Researcher: The target is a HicA family toxin from a type II toxin-antitoxin system of the Patescibacteria group.

Its sequence is: MGEYADVKRKKILRMLEWLKTQSGFSVDNGGDHQWVIRHIAWKRPFPISFKHEVMNKFILKELVGKIVATGVCTKEQFDEHLK

The starting design, a 94-residue minibinder, is: DLEEEIAERILDALDEDSDPDDVEDEAEYALIALQNDEEGFDSLKSIIKRVKEEAKNPSGLVDFADALSDLFYMSEIDDEELYRLVRELKKKAQ

This is the structural model for those sequences.
Amino acid sequence: MGEYADVKRKKILRMLEWLKTQSGFSVDNGGDHQWVIRHIAWKRPFPISFKHEVMNKFILKELVGKIVATGVCTKEQFDEHLK
Amino acid sequence: DLEEEIAERILDALDEDSDPDDVEDEAEYALIALQNDEEGFDSLKSIIKRVKEEAKNPSGLVDFADALSDLFYMSEIDDEELYRLVRELKKKAQ
Repeated sequence: MGEYADVKRKKILRMLEWLKTQSGFSVDNGGDHQWVIRHIAWKRPFPISFKHEVMNKFILKELVGKIVATGVCTKEQFDEHLK
Repeated sequence: DLEEEIAERILDALDEDSDPDDVEDEAEYALIALQNDEEGFDSLKSIIKRVKEEAKNPSGLVDFADALSDLFYMSEIDDEELYRLVRELKKKAQ
């Protein structure tokens, strides 16, 4: 949890590069500093903005929950990608 | 009460000298937090109606409505009332 308090845009972009290699996931450009994350089990896409250097921790928390729910990784495994 | 908390955050961001980036962030949080079920969509509709009624910053309202429109498109929102409420919000701001 403390690891989310100062998660910078660069780390999120690196995590997204990993995520798009995972089964069922895709990551598309949604515009300037915007990405759209999709998973076959999700009812709708997850839009994410990178206008700020530091990621909004509440939005990140929601994203982590949806990713872990797919079974692609555990929360602990996900957190390793943000280190 | 999540609905109340989100409405208050949005109205605070729409205070006198709103920053478009802050307004956009609050719109994003609102959608992400409330898009998971029908109860969340009902809350989002209530929030948009309240913001339309209580907000006092016209340029901030345009920014908020534009942000929601873009987010609805990217999230593939298929609720016609949500789109109508955002159009009404933008119309009031102009």

What site does it cover?

Modeller: It covers target strands bearing Gln34, Arg38, Phe46, Pro47 and Ser49, loops bearing Arg44, Lys51 and His52, and a helical stretch with Phe58, Ile59 and Glu62. None of these binders has been made or assayed, so all structures and outcomes are predictions.

Researcher: The first trial puts Glu76→Gln into the binder. What happens?

Modeller: Predicted affinity falls. Glu76, in a loop, forms a salt bridge with target Arg38 and rests against Pro45. Glutamine has a similar shape without the charge, suggesting that the charge matters, though the variant cannot be placed reliably. The start remains the working design.

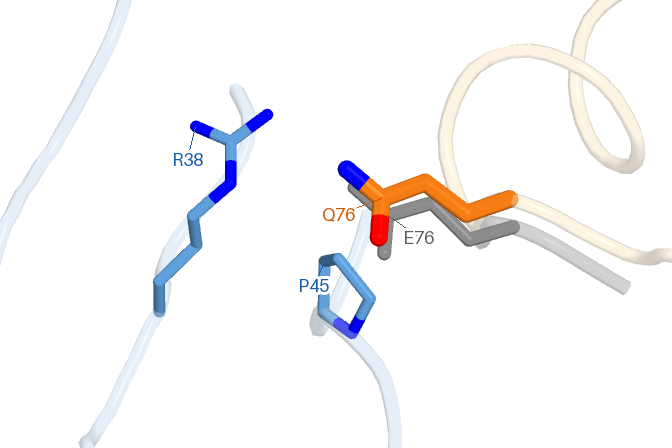
Glu76→Gln beside target Arg38 and Pro45, with the old side chain gray, the new one orange and target residues blue. Only one of the repeated predictions is pictured each time, with dashes for its possible hydrogen bonds; only those that persist from model to model count as bonds in the text.

Researcher: What about Leu71→Ala/Ile77→Pro?

Modeller: That ranks far lower. Leu71 in helix 4 normally meets target Pro47, and loop residue Ile77 meets target Arg44. Alanine removes bulk and proline restricts the backbone. Either could hurt, but there is no dependable structure to show how.

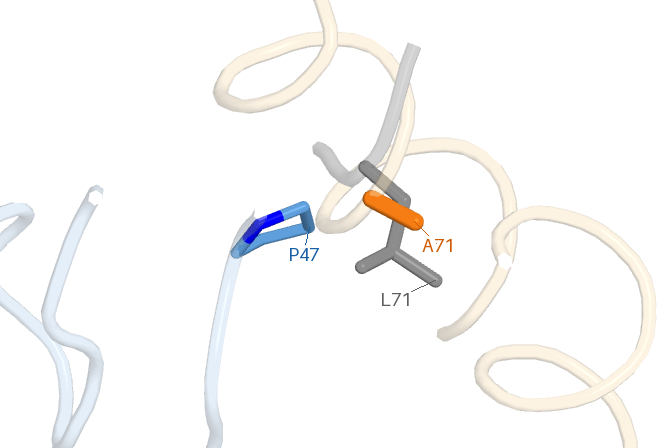
Leu71→Ala beside target Pro47.

Researcher: And Glu76→Arg?

Modeller: Computed binding goes down sharply. The pose is uncertain, but a positive charge replacing the partner of target Arg38 would plausibly repel it. That fits a larger penalty than with neutral glutamine.

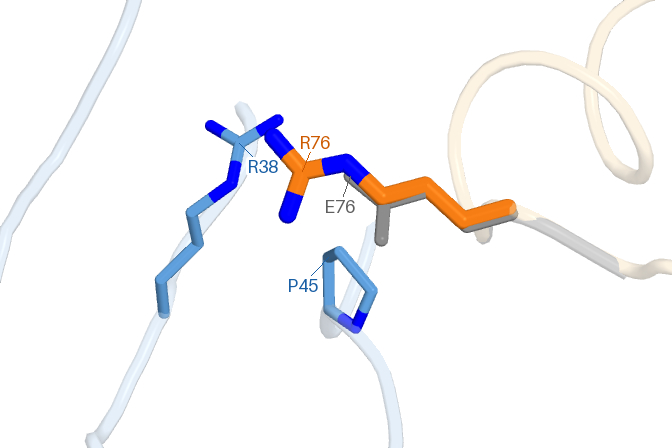
Glu76→Arg, laid onto the earlier design's pose, near target Arg38 and Pro45.

Researcher: How does Asp25→His/Ile32→Tyr fare in helix 2?

Modeller: The modelled interaction gets much weaker. Asp25 ordinarily hydrogen-bonds to target His52, while Ile32 fits against target Phe46, Pro47 and Glu62. Tyrosine may be too large there, but the variant has no trustworthy pose and either replacement could be responsible.

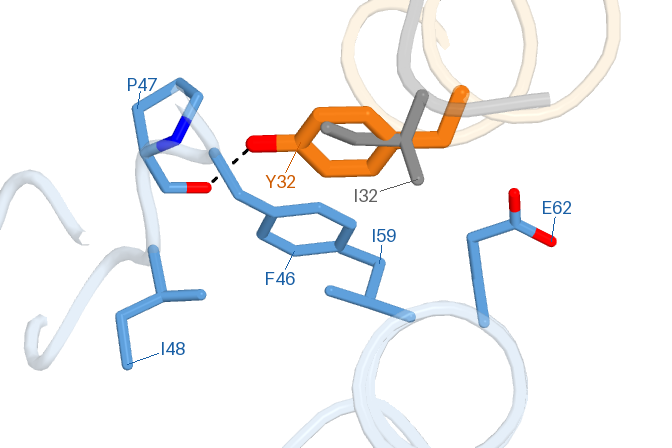
Ile32→Tyr among target Phe46, Pro47, Ile59 and Glu62.

Researcher: What does Gln35→Lys/Val51→Thr do?

Modeller: The predicted effect is strongly negative. Loop residue Gln35 lies against target Arg44 and makes a backbone hydrogen bond to it; Val51 in helix 3 has no steady target contact. Lysine might repel the arginine, or threonine might unsettle the helix. The binding geometry is too uncertain to decide.

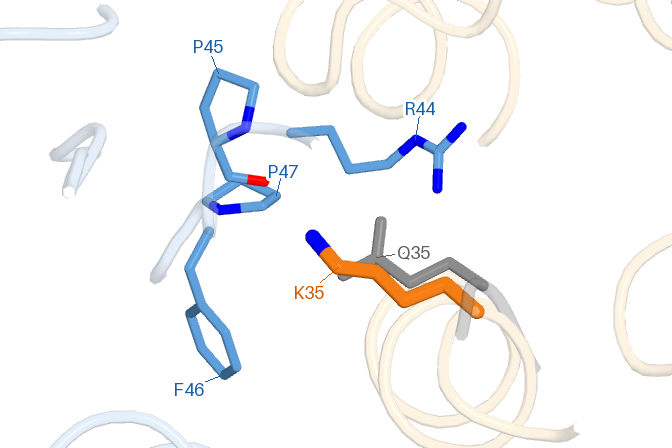
Gln35→Lys, laid onto the earlier design's pose, near target Arg44 and Phe46.

Researcher: And Asp21→Ser/Ile77→Val?

Modeller: This ranks higher and becomes the working design. Position 21 in helix 2 gives up its salt bridge with target Lys51, and Val77 only grazes target Arg44, while binder Ile32 gains contact with target Ile59. Smaller side chains may let the binder settle differently, but the contacts do not clearly explain the gain or assign it to either replacement.

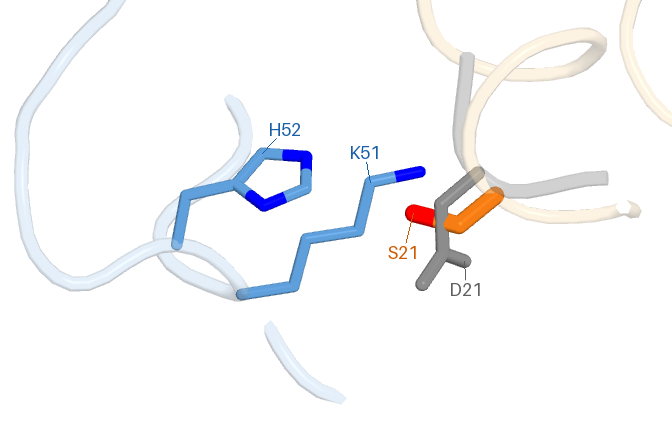
Asp21→Ser beside target Lys51 and His52.

Researcher: What comes of Asn36→Leu/Asp78→Glu, both in loops?

Modeller: Predicted affinity is about the same, and the pair is not kept. Asn36 scarcely reaches target Lys66, whereas Leu36 makes a backbone hydrogen bond to target Arg44. That arginine loses its salt bridge with binder position 78 and its contacts with binder Gln35, which now bonds to target Glu62. The gains and losses may cancel.

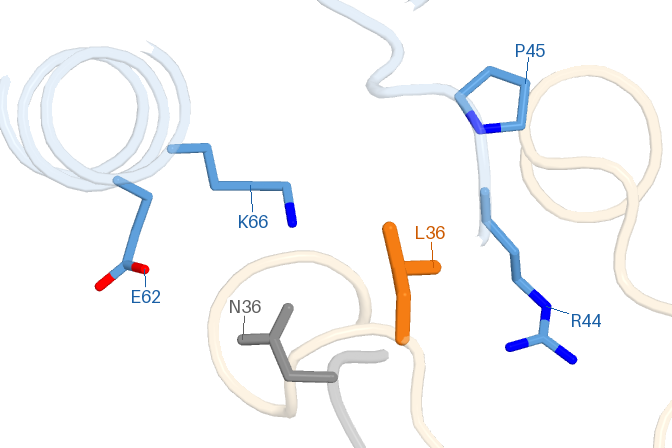
Asn36→Leu near target Arg44, Glu62 and Lys66.

Researcher: What about Asp25→Ser?

Modeller: Computed binding goes down, so aspartate stays. In the working design it has a salt bridge with target Lys51 and a hydrogen bond to His52. Serine instead bonds to target Asn56, apparently too little to compensate.

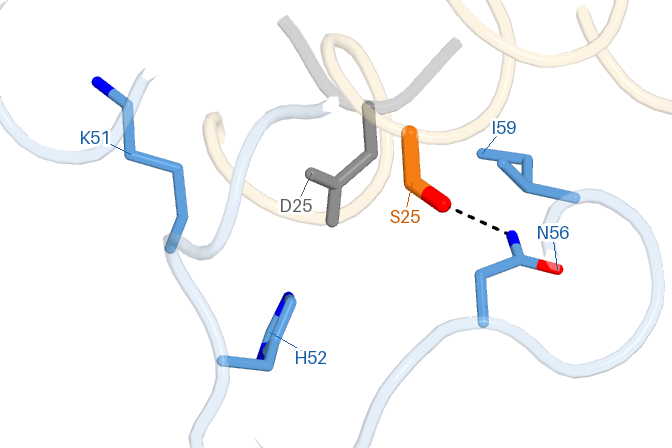
Asp25→Ser near target Lys51, His52 and Asn56.

Researcher: How does Gln35→Met fare?

Modeller: Predicted affinity rises, and Met35 is carried forward. It preserves the backbone hydrogen bond and packing with target Arg44 and also reaches Phe46. A flexible, nonpolar side chain probably suits that aromatic ring well enough to outweigh the loss of binder Glu76's backbone bond to target Arg44.

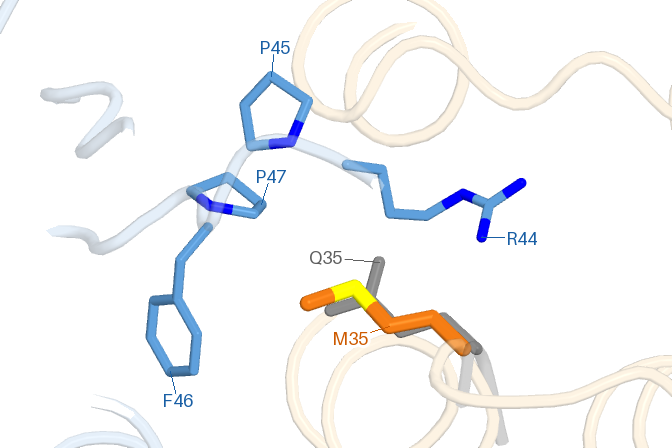
Gln35→Met beside target Arg44 and Phe46.

Researcher: What does Glu28→Asn do in helix 2?

Modeller: The modelled interaction gets much stronger, and Asn28 joins the working design. By this stage Glu28 only brushes target Gln34, Ser49 and Ile59. Asparagine hydrogen-bonds to the target backbone at Pro47 and Ser49 and sits against Ile59. Its shorter amide can both donate and accept hydrogen bonds, which likely suits an exposed strand edge. Nearby, binder Asp25 releases target Lys51 and His52, binder Asp22 bonds to that histidine, and binder Arg9 meets target Phe58.

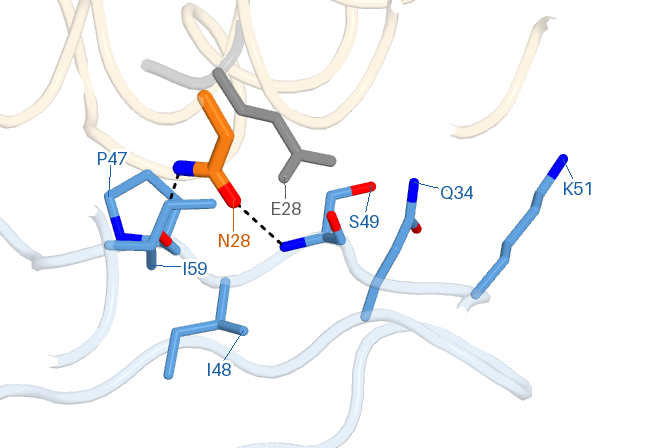
Glu28→Asn near target Pro47, Ser49 and Ile59.

Researcher: And Asp25→Tyr/Leu31→Phe, in the same helix?

Modeller: The pair ranks far lower and is dropped. Asp25 now rests against target Asn56 and Ile59; tyrosine adds a hydrogen bond to the former but leaves the latter. Phe31 presses on target Pro47, which Leu31 hardly reaches. However, binder Arg9 loses target Phe58, and binder Asp22 loses its bond to target His52. The added bulk may shift the binder away from these partners.

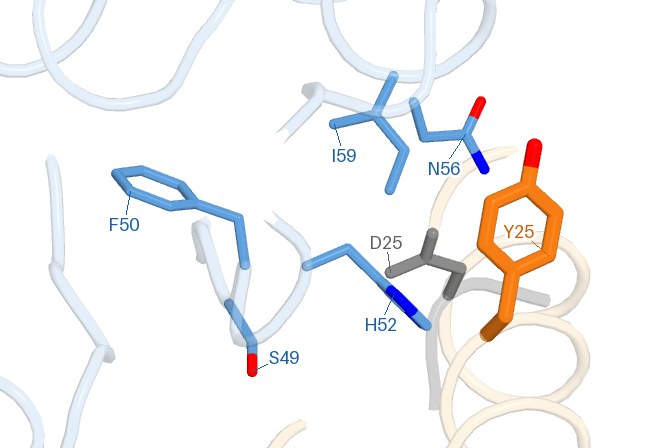
Asp25→Tyr near target His52, Asn56 and Ile59.

Researcher: What about Leu2→Lys in helix 1?

Modeller: Computed binding is essentially unchanged, so leucine stays. It has no lasting target contact, while lysine forms a salt bridge with target Glu62. A peripheral charge pair may gain little over contact with water.

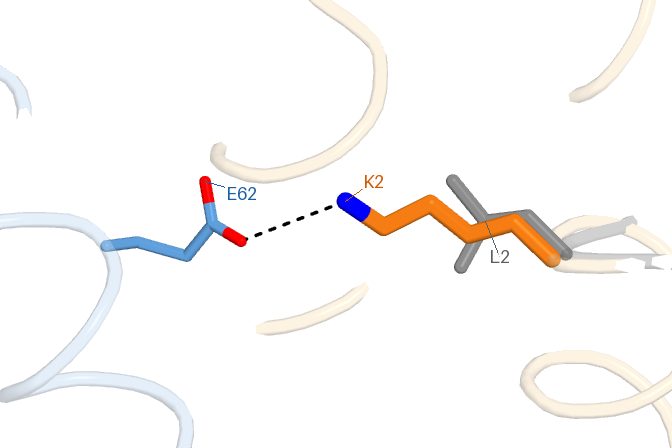
Leu2→Lys beside target Glu62.

Researcher: What happens with Leu71→Ala alone?

Modeller: The predicted effect is negative, and Leu71 is retained. Alanine no longer reaches target Pro47, and binder Asn28 loses both its bond to that proline's backbone and its packing with target Ile59. Leucine's bulk seems to support the neighbouring contacts as well as its own.

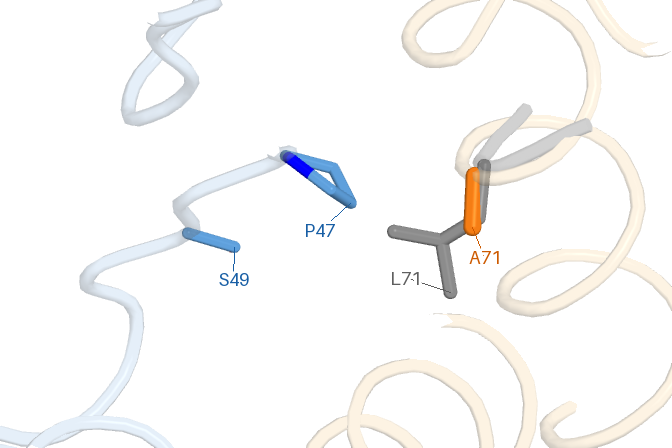
Leu71→Ala near target Pro47 and Ser49.

Researcher: And Met74→Ser/Ser75→Ala in helix 4?

Modeller: It ranks about level, leaving the working design as it is. Met74 lies across target Gln34, Val36 and Pro47; serine keeps the proline contact and hydrogen-bonds to Gln34. Position 75 touches target Pro47 either way, although binder Ile32 and Met35 lose it. The new bond or the alanine may offset the lost packing.

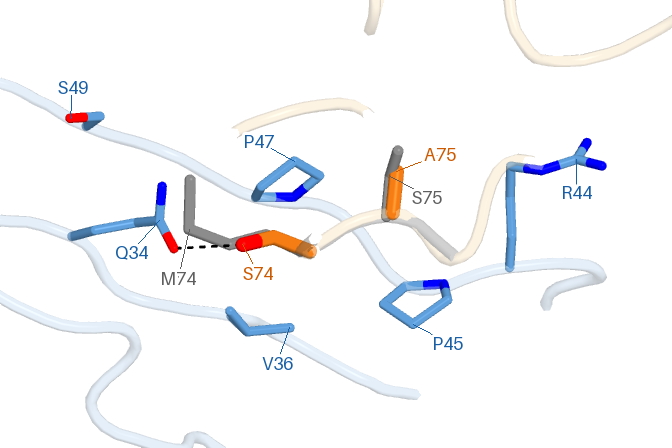
Met74→Ser/Ser75→Ala near target Gln34, Val36 and Pro47.

Researcher: What comes of Phe41→Leu/Ser75→Gly?

Modeller: Predicted affinity falls, so neither is kept. Phe41 in helix 3 leans on target Arg44, and Ser75 on target Pro47; both contacts become marginal. Glycine may also loosen its helix, though this trial cannot separate the two replacements.

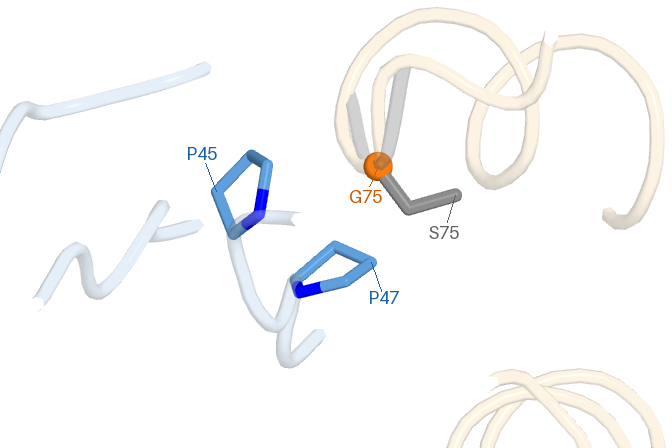
Ser75→Gly beside target Pro45 and Pro47.

Researcher: How does Tyr29→Phe/Ser75→Pro fare?

Modeller: Computed binding goes down steeply, and the pair is discarded. Tyr29 in helix 2 normally contacts target Phe58 and Glu62, and Ser75 contacts target Pro47. Proline could disrupt helix 4, but no reliable pose emerges, and losing tyrosine's hydroxyl may also matter.

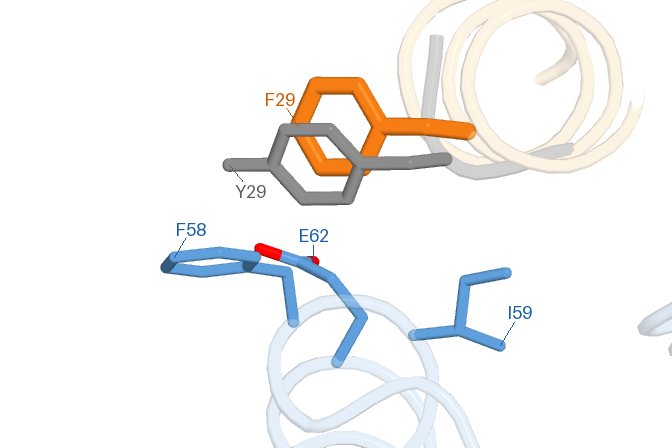
Tyr29→Phe near target Phe58, Ile59 and Glu62.

Researcher: What about Phe41→Ile?

Modeller: The predicted effect is roughly neutral, and Phe41 stays. Isoleucine loses the contact with target Arg44, and binder Asn36 loses a hydrogen bond to target Lys66. The ring thus appears dispensable, which casts suspicion on glycine in Phe41→Leu/Ser75→Gly, although leucine and isoleucine need not behave alike.

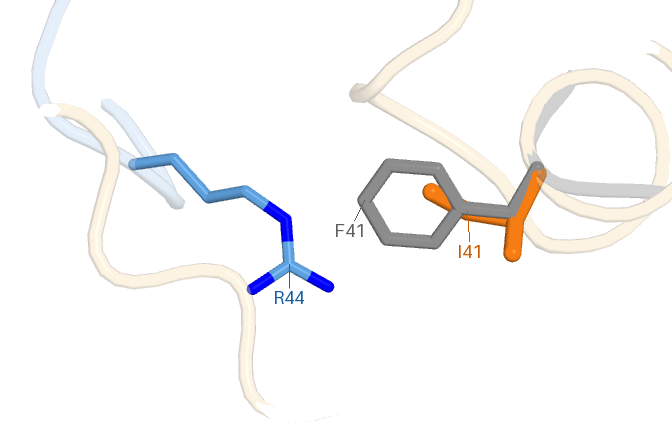
Phe41→Ile beside target Arg44.

Researcher: And Ile32→Val/Ser75→Ala?

Modeller: The modelled interaction gets stronger, and both are kept. Val32 still meets target Phe46, Pro47 and Glu62 but no longer Ile59, while Ala75 preserves serine's contact with target Pro47. Valine may ease crowding, and alanine generally favors helices, but the contacts alone do not explain the gain and neither replacement appears by itself.

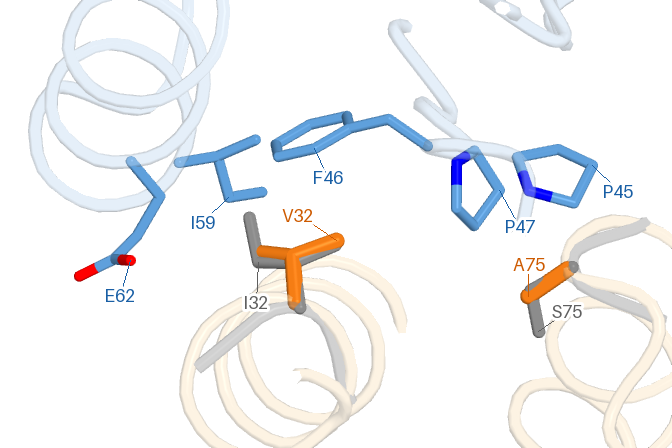
Ile32→Val/Ser75→Ala near target Phe46, Pro47, Ile59 and Glu62.

Researcher: Which design is best overall?

Modeller: This last one, which ranks far higher than the start. It carries Asp21→Ser/Glu28→Asn/Ile32→Val/Gln35→Met/Ser75→Ala/Ile77→Val.

Its sequence is: DLEEEIAERILDALDEDSDPSDVEDEANYALVALMNDEEGFDSLKSIIKRVKEEAKNPSGLVDFADALSDLFYMAEVDDEELYRLVRELKKKAQ

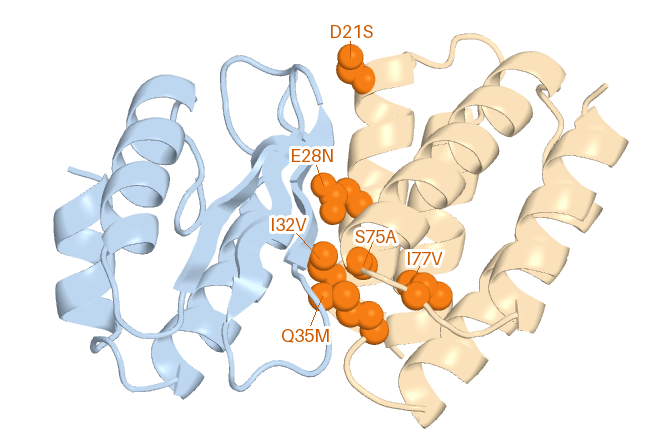
The final complex, with the target pale blue, the binder pale orange and side chains that differ from the start as orange spheres.

Researcher: What does this target want from a binder?

Modeller: The predictions favor a short amide at binder position 28, bonding to the target backbone at Pro47 and Ser49. Around target Phe46 and Pro47 they favor nonpolar side chains of fitting size: methionine at 35, leucine at 71 and, as a pair, valine at 32 and alanine at 75. They also favor an acid at 76 facing target Arg38, and aspartate over serine at 25.

Binder positions 2, 41 and 74 appear more tolerant, and an extra salt bridge does not necessarily raise predicted affinity. The predictions argue against removing or reversing the charge at 76 and against trimming Leu71 to alanine. With less certainty, because the evidence comes from paired replacements, they also disfavor aromatic rings at 25, 31 and 32, lysine at 35, glycine at 75, and proline at 75 or 77.